A binder to the ribosomal silencing factor RsfS from Tissierellia faces a mixed chemical problem: the site combines aromatic and aliphatic side chains with acidic groups and exposed backbone. Nonpolar atoms generally benefit from burial, whereas polar atoms need new partners once water is displaced. All structures and binding changes described here were predicted by computation, not observed.

Target sequence: MNKLDIILKVLDDRKAEDVNVLELKDSSIADTFVIATGTSVIQTKALADYIEEELDKNGFSLLSKEGLREGEWILMDADDIIIHIFTQRQREFYGIDDLWEE

Starting minibinder, 92 residues: MKIIKVEPAPKKKNYKYGNLKFPQVIGKDEDGNSVKGISFDVDEEDIEEAIEYAKSLGEVEIEVKDGIIYIFSDEALLIAFKLIKFLKEKNQ

The two are predicted to dock like this:
């Protein structure tokens, strides 16, 4: 099972909302963003923990994690994939889904 | 703690949006601890405003060397993405 499939399965199993997968044209950053919404900061933190656990079980390691203290926007750098887990309010405010369409 | 050395990040990832580049860097403090950071190559006229915005987002260490802004934080990537949005909205 590849890295992306593992991430998407965790998000689906754990009821993350509005999962969006963006394939990036410019490979100088990452190949893919995975963007998802948790219903609360408790769920965003739980989603992040589940994803990290499943990636570790399958031999993948995160390069870094940010935003865990607040939980309103958690960023997980999985090398070729960057995972963004937001609360709804923060996702709407920052509009990350649309930043790379240009 | 004070940052005394700046090195490229191990993966050499560069975050960019249009003409903006946010290369990842590693800062070393005087005890040898690593701190994740980003560097900016933005227009000189935007430097002070970008620094003020970044400081408003959280605790950061900022260095300016040879016209390059370096921001060090345990939330450096989040700050970079927030800066991209901020600078994009200024150009509207």

Every edit was made in the binder, building on the best design so far, called the current lead.

## Step 1

Applied to the starting design, p.Lys36Ile/p.Glu75Lys/p.Ala76Glu/p.Lys82Arg strongly disfavored predicted binding. No reliable pose emerged. Binder Lys36 had formed a salt bridge with target Glu66, so removing that charge while adding an acid nearby may have hurt.

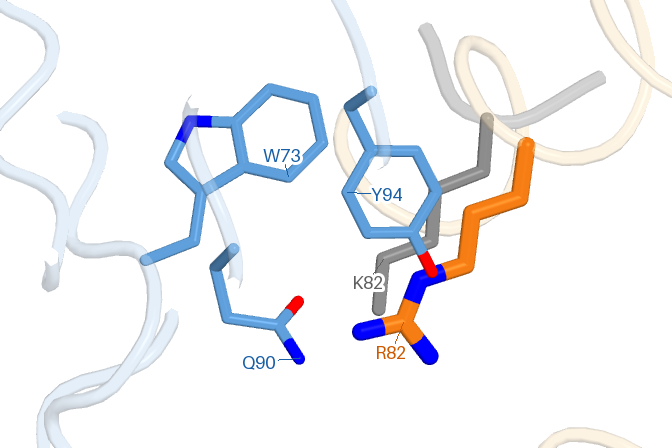
The p.Lys82Arg edit is overlaid on the earlier pose, with the old side chain gray, the new orange, and target Trp73, Gln90 and Tyr94 blue. These views use one predicted model apiece and draw its polar contacts as dashes; the text counts only contacts that most of the models share.

## Step 2

The binder with p.Asn14Ser/p.Ala80Gly was predicted to outbind the current lead, and replaced it. Position 14 still only grazed the target and position 80 made no lasting contact, so neither directly explained the gain. Elsewhere, binder Lys16 and Lys85 gained hydrogen bonds to target Trp100 and Phe93, respectively.

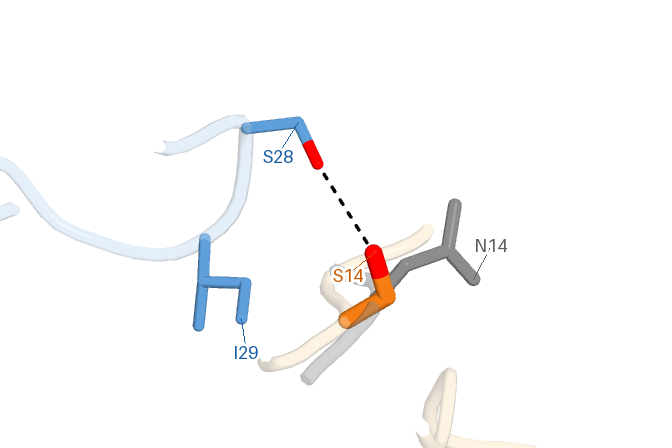
The p.Asn14Ser edit, with target Ser28 and Ile29.

## Step 3

Next came p.Leu78Arg/p.Lys88Val. Predicted affinity was roughly maintained, and the current lead stayed. Binder Arg78 kept leucine's contacts with target Glu66, Trp73 and Leu75, probably through its hydrocarbon stem, and added a salt bridge to that glutamate. The cost of dehydrating a charge may have offset this. Position 88 lost only marginal contact.

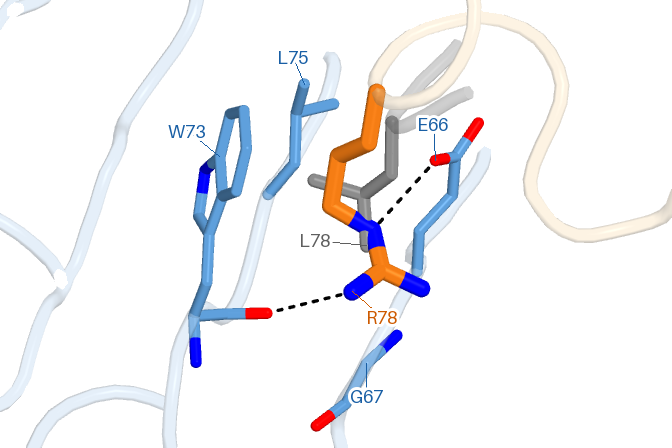
The p.Leu78Arg edit, with target Glu66, Trp73 and Leu75.

## Step 4

Applied to the current lead, p.Lys16Phe/p.Leu77Arg disfavored modelled binding. Binder Arg77 formed salt bridges with target Glu66 and Asp77, but binder Lys36 lost its bridge to the same glutamate, suggesting competition. Position 16 also lost its backbone hydrogen bond to target Trp100.

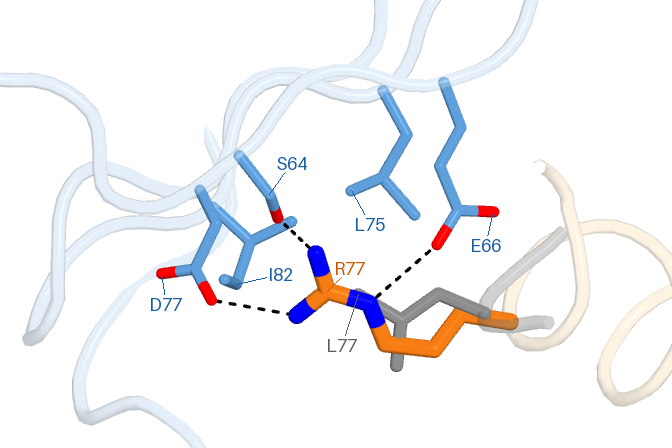
The p.Leu77Arg edit, with target Ser64, Glu66 and Asp77.

## Step 5

The binder with p.Val6Ile/p.Glu75Asp/p.Ala76Ser outbound the current lead in the prediction and was carried forward. At the start of the binder's second helix, Asp75 hydrogen-bonded to the backbone of target Gly67, and the backbone of binder Ser76 bonded to target Glu66. These bonds may have outweighed bringing the aspartate near that glutamate. Position 6 made no lasting contact.

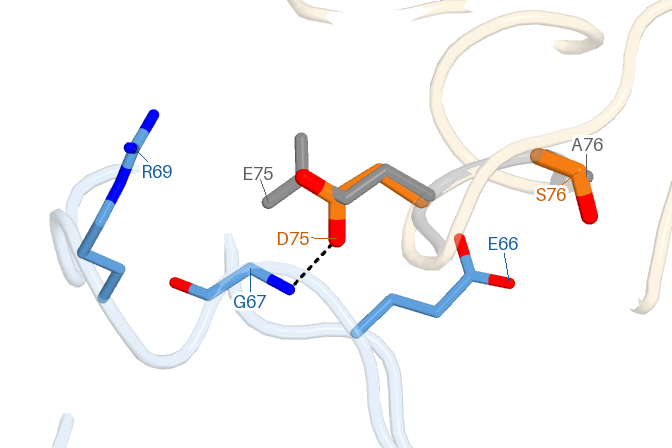
The p.Glu75Asp/p.Ala76Ser edits, with target Glu66 and Gly67.

## Step 6

With p.Pro23Asn/p.Ile84Met, predicted affinity improved, giving a new current lead. Binder Ile84 had rested against target Leu99; the longer, flexible methionine also reached target Trp100. Position 23 stayed off the interface, while binder Tyr15 gained contacts with target Leu24, Asp31 and Trp100. Either edit could have contributed.

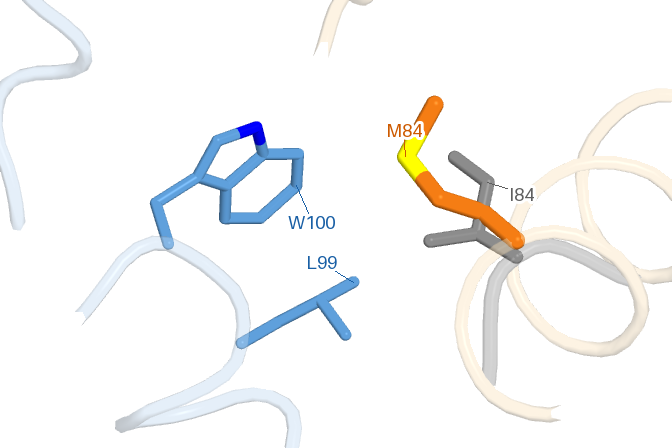
The p.Ile84Met edit, with target Leu99 and Trp100.

## Step 7

Applied to the current lead, p.Lys11Glu/p.Leu77Ala/p.Met84Phe/p.Lys85Ala disfavored predicted binding. The shortened side chains lost packing against target Leu75 (position 77) and a hydrogen bond to target Phe93 (position 85). Binder Phe84 missed target Leu99, and binder Glu11 gave up the salt bridge to target Asp79. Thinner nonpolar coverage was one plausible cause.

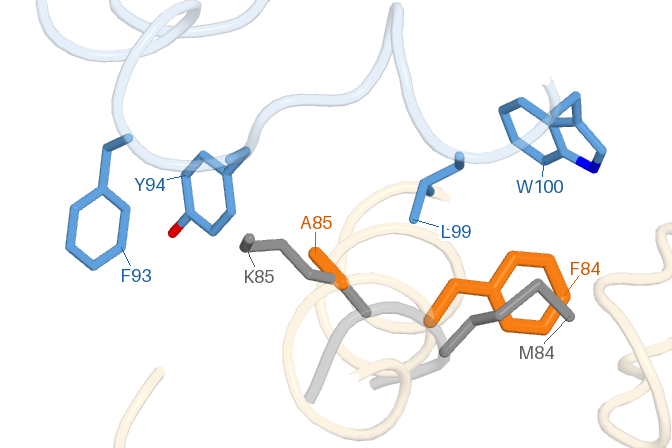
The p.Met84Phe/p.Lys85Ala edits, with target Phe93, Tyr94, Leu99 and Trp100.

## Step 8

The binder with p.Lys13His/p.Gln24Arg/p.Lys36Arg/p.Asp75Phe was predicted to underperform the current lead. The lysines' salt bridges to target Asp77 and Glu66 disappeared, as did the aspartate's hydrogen bond to target Gly67. Binder Arg24 paired with target Asp77 instead, apparently without making up the difference.

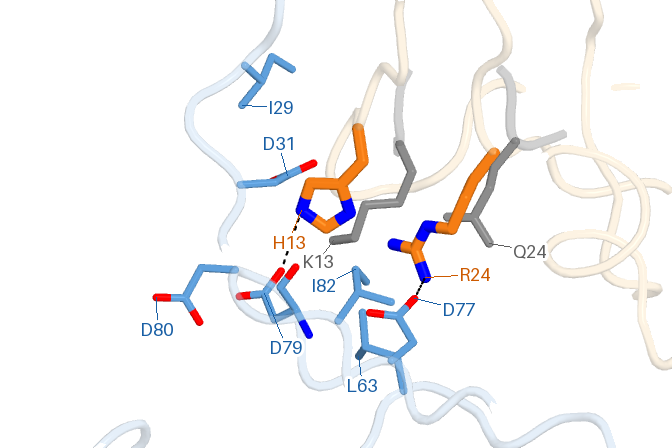
The p.Lys13His/p.Gln24Arg edits, with target Asp77 and Asp79.

## Step 9

Next came p.Asp74Asn/p.Leu78Phe/p.Phe81Trp/p.Lys88Gln. Predicted affinity worsened sharply, leaving no trustworthy pose. Binder Phe81 had nestled among target Phe33, Trp73, Leu75, His84, Ile96 and Trp100, with binder Leu78 alongside. Enlarging both may have overfilled this hydrophobic center.

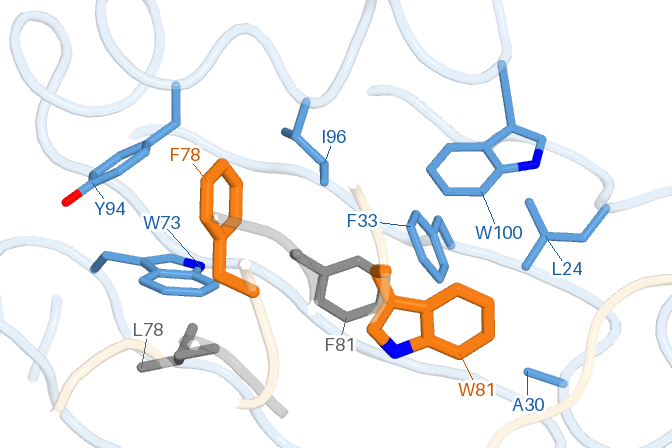
The p.Leu78Phe/p.Phe81Trp edits, with target Phe33, Trp73, Ile96 and Trp100.

## Step 10

Applied to the current lead, p.Lys13Glu/p.Lys36Arg/p.Phe81Tyr/p.Lys88Phe strongly disfavored computed binding. Binder Tyr81 retained most of the ring's contacts, though its hydroxyl may have been costly to bury. Positions 13 and 36 lost their salt bridges, and position 88 its hydrogen bonds to the backbone of target Leu99 and Glu101, so the cause was not isolated.

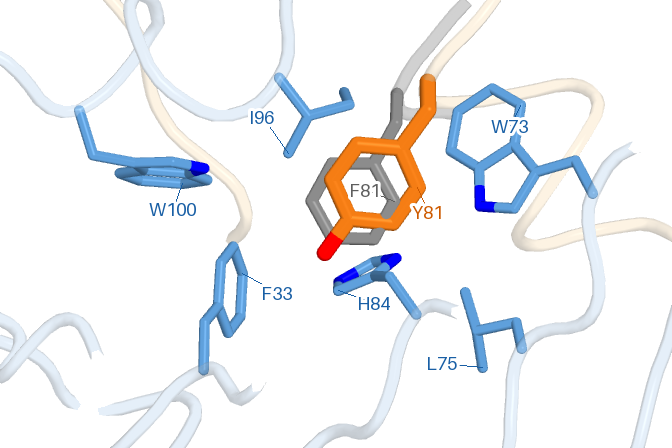
The p.Phe81Tyr edit, with target Phe33, Trp73, His84 and Trp100.

## Step 11

The binder with p.Lys11Ser/p.Tyr17Val/p.Asp31Asn/p.Glu49Asp was predicted to outbind the current lead, and succeeded it. In the binder's second strand, compact Val17 lay against target Leu99 and Trp100, where tyrosine had engaged only the latter. Position 11 surrendered its salt bridge to target Asp79, and binder positions 31 and 49 made no lasting contact. The contacts explained the gain only partly.

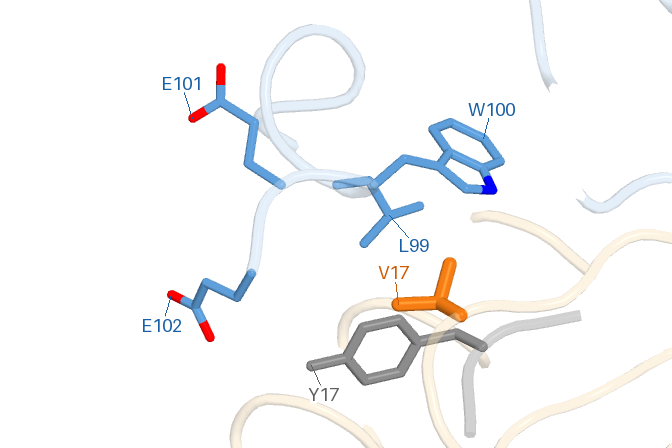
The p.Tyr17Val edit, with target Leu99 and Trp100.

## Step 12

With p.Val17Lys/p.Leu78Glu, expected affinity worsened. Both new residues hydrogen-bonded to target backbone, but binder Lys17 lost contact with target Leu99, and binder Glu78 brought negative charge beside target Glu66. Repulsion and charge burial probably cost more than the bonds returned.

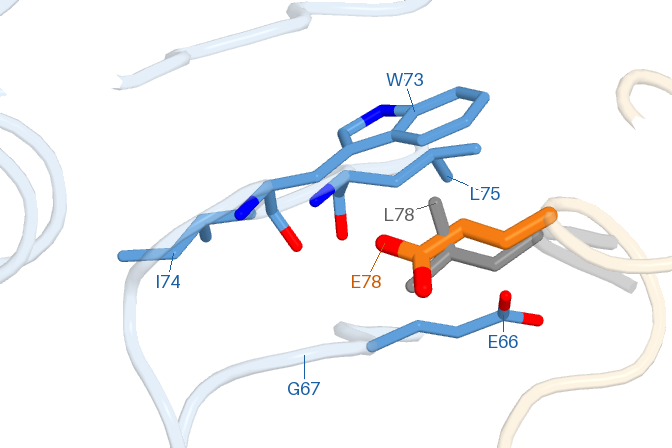
The p.Leu78Glu edit, with target Glu66, Trp73 and Leu75.

## Step 13

Applied to the current lead, p.Tyr15Trp/p.Asp74Thr/p.Leu78Ala disfavored predicted binding. Binder Ala78 kept its backbone hydrogen bond but no longer covered target Trp73 and Leu75, a likely penalty. Binder Trp15 still bonded to target Asp31 while trading target Leu24 for Ile82; position 74 remained peripheral.

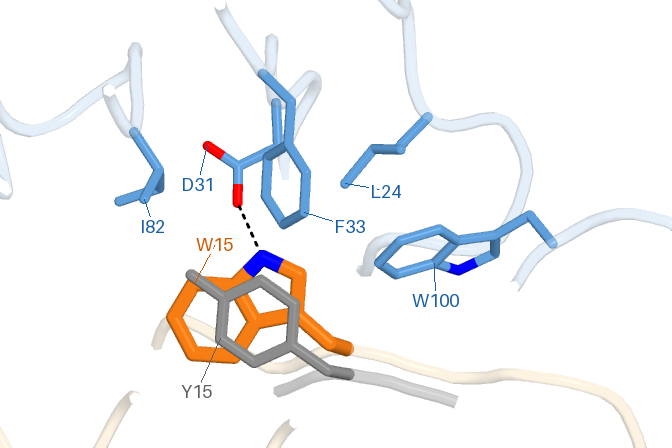
The p.Tyr15Trp edit, with target Leu24, Asp31, Phe33 and Ile82.

## Step 14

The binder with p.Tyr53His/p.Leu78Tyr/p.Lys85Tyr fell far below the current lead in predicted binding. Binder Tyr78 lost target Leu75 and met Gly67 instead, while binder Phe81 lost target Ile96, suggesting that the added ring disturbed the helix's seating. Binder Tyr85 lay against target Phe93 and Tyr94, and position 53 lost only a faint contact.

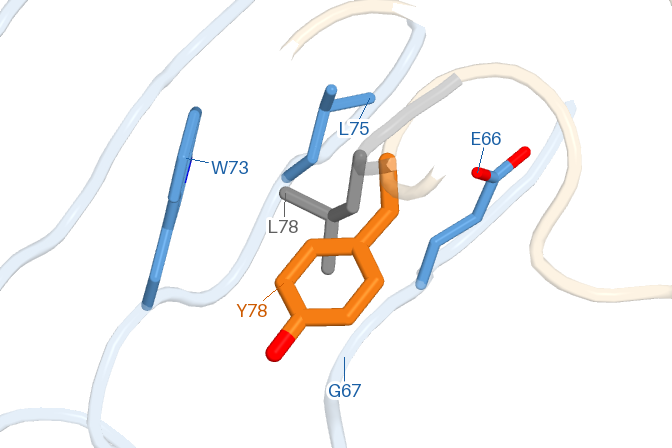
The p.Leu78Tyr edit, with target Gly67, Trp73 and Leu75.

## Step 15

Next came p.Asp74Ser/p.Asp75Glu. Predicted affinity was about unchanged, and the edits were not kept. Binder Glu75 preserved the hydrogen bond to target Gly67, and position 74 still only brushed target Glu66. Either acid therefore seemed acceptable at position 75.

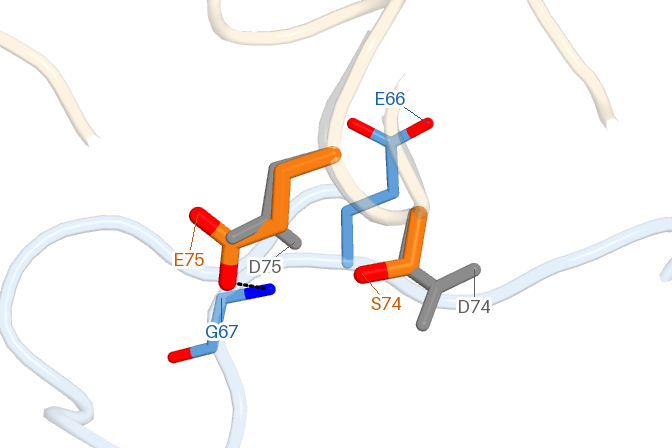
The p.Asp74Ser/p.Asp75Glu edits, with target Glu66 and Gly67.

## Step 16

Applied to the current lead, p.Tyr53Phe/p.Leu57Ala/p.Asp74Glu/p.Leu77Trp disfavored modelled binding. Binder Trp77 kept leucine's partners and added target Ile82, so the contacts did not explain the decline. Shrinking Leu57 in the binder's first helix might have loosened its own fold.

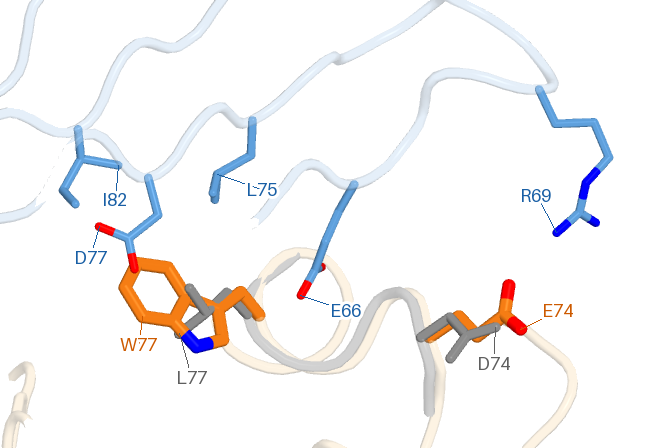
The p.Asp74Glu/p.Leu77Trp edits, with target Glu66, Arg69, Leu75 and Ile82.

## Step 17

The binder with p.Tyr15His/p.Val17Tyr/p.Asp74Lys/p.Ser76Lys was predicted to underperform the current lead by a wide margin. It shifted on the target, and every edited position disengaged. Binder Lys36 and Asp75 also lost their bonds to target Glu66 and Gly67. Altering the strand and the helix entrance together may have removed too much anchoring.

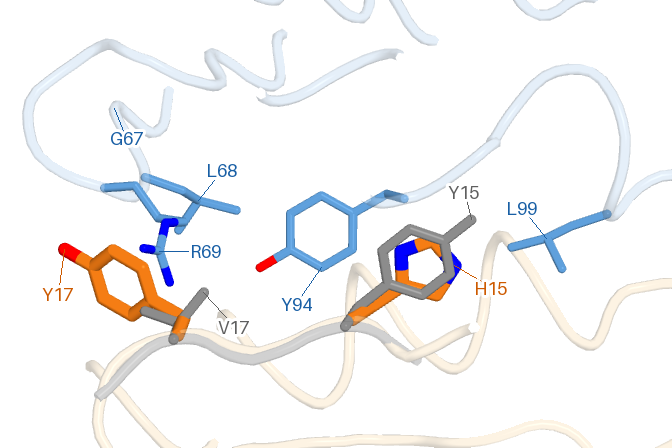
The p.Tyr15His/p.Val17Tyr edits, with the old binder overlaid on the new pose and target Gly67, Leu68, Arg69, Tyr94 and Leu99 drawn.

## Step 18

With p.Lys13Glu/p.Asp75Glu/p.Lys85Pro, computed affinity worsened greatly. Binder Lys13 had paired with target Asp31 and Asp77; glutamate instead faced those acids and target Asp79, presumably with repulsion. Binder Pro85 lost contact with target Tyr94 and, lacking an amide hydrogen, may have distorted the helix. Position 75 kept its hydrogen bond.

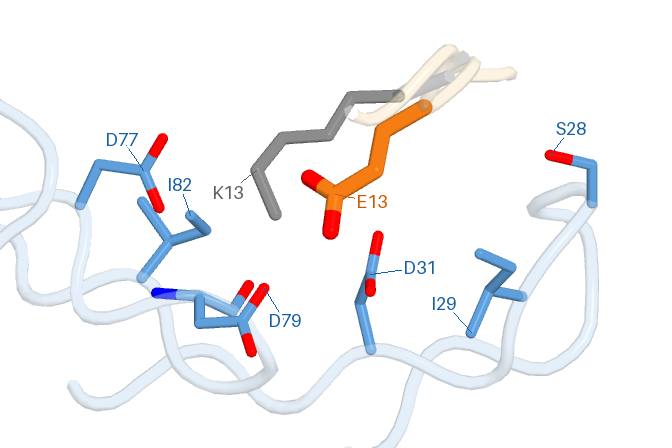
The p.Lys13Glu edit, with target Asp31, Asp77 and Asp79.

## Step 19

Applied to the current lead, p.Ser11Asp/p.Ser14Asn/p.Asp75Glu/p.Leu77Pro strongly disfavored predicted binding. Binder Pro77 could not donate leucine's backbone hydrogen bond to target Glu66, and binder Ser76 lost its bond too, probably unseating the helix tip. Binder Asp11 also placed like charge near target Asp77. A new salt bridge from binder Glu75 to target Arg69 apparently could not compensate.

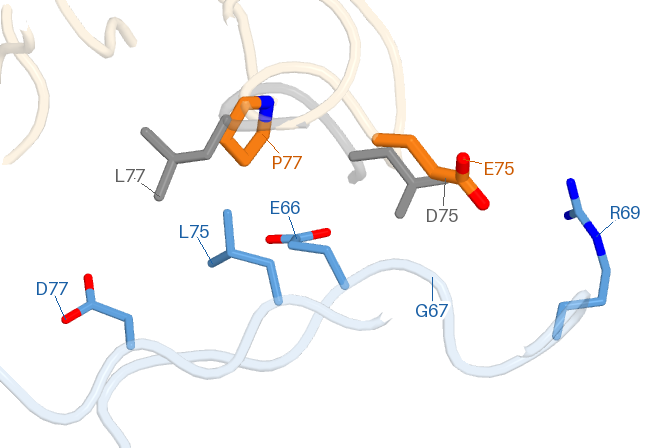
The p.Asp75Glu/p.Leu77Pro edits, with target Glu66, Arg69 and Leu75.

## The resulting design

The best design came from step 11 and carried the edits of steps 2, 5, 6 and 11. Its predicted binding was far better than the starting design's, and its interface was modelled with confidence.

Final sequence: MKIIKIEPAPSKKSYKVGNLKFNQVIGKDENGNSVKGISFDVDEEDIEDAIEYAKSLGEVEIEVKDGIIYIFSDDSLLIGFKLMKFLKEKNQ

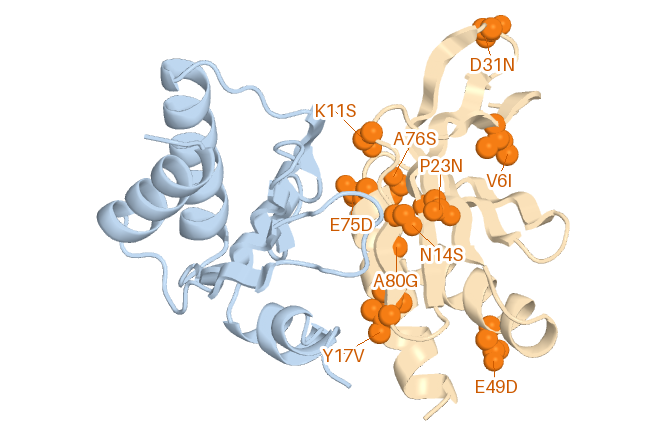
The final complex, with the target pale blue, the binder pale orange, and side chains differing from the start as orange spheres.

## What the target wants

The predictions favor a hydrophobic helix face: binder Phe81 within the target's aromatic cluster, Leu77 and Leu78 of the binder over target Leu75, and binder Met84 joining the strand's Val17 at target Leu99. Binder Tyr15 suits the boundary, combining ring contacts with a hydrogen bond to target Asp31.

Around this center, they favor lysines at binder positions 13 and 36 facing target acids, and at 82, 85 and 88 along target aromatics or backbone. The binder backbone at 76 to 78 should stay free to bond to target Glu66, with an acid at binder position 75 reaching target Gly67.

They disfavor designs with acids at binder positions 13 or 78, alanine or aromatics at 77 or 78, larger rings at 81, and proline at 77 or 85. Because edits always came in groups, each of these preferences remains an inference.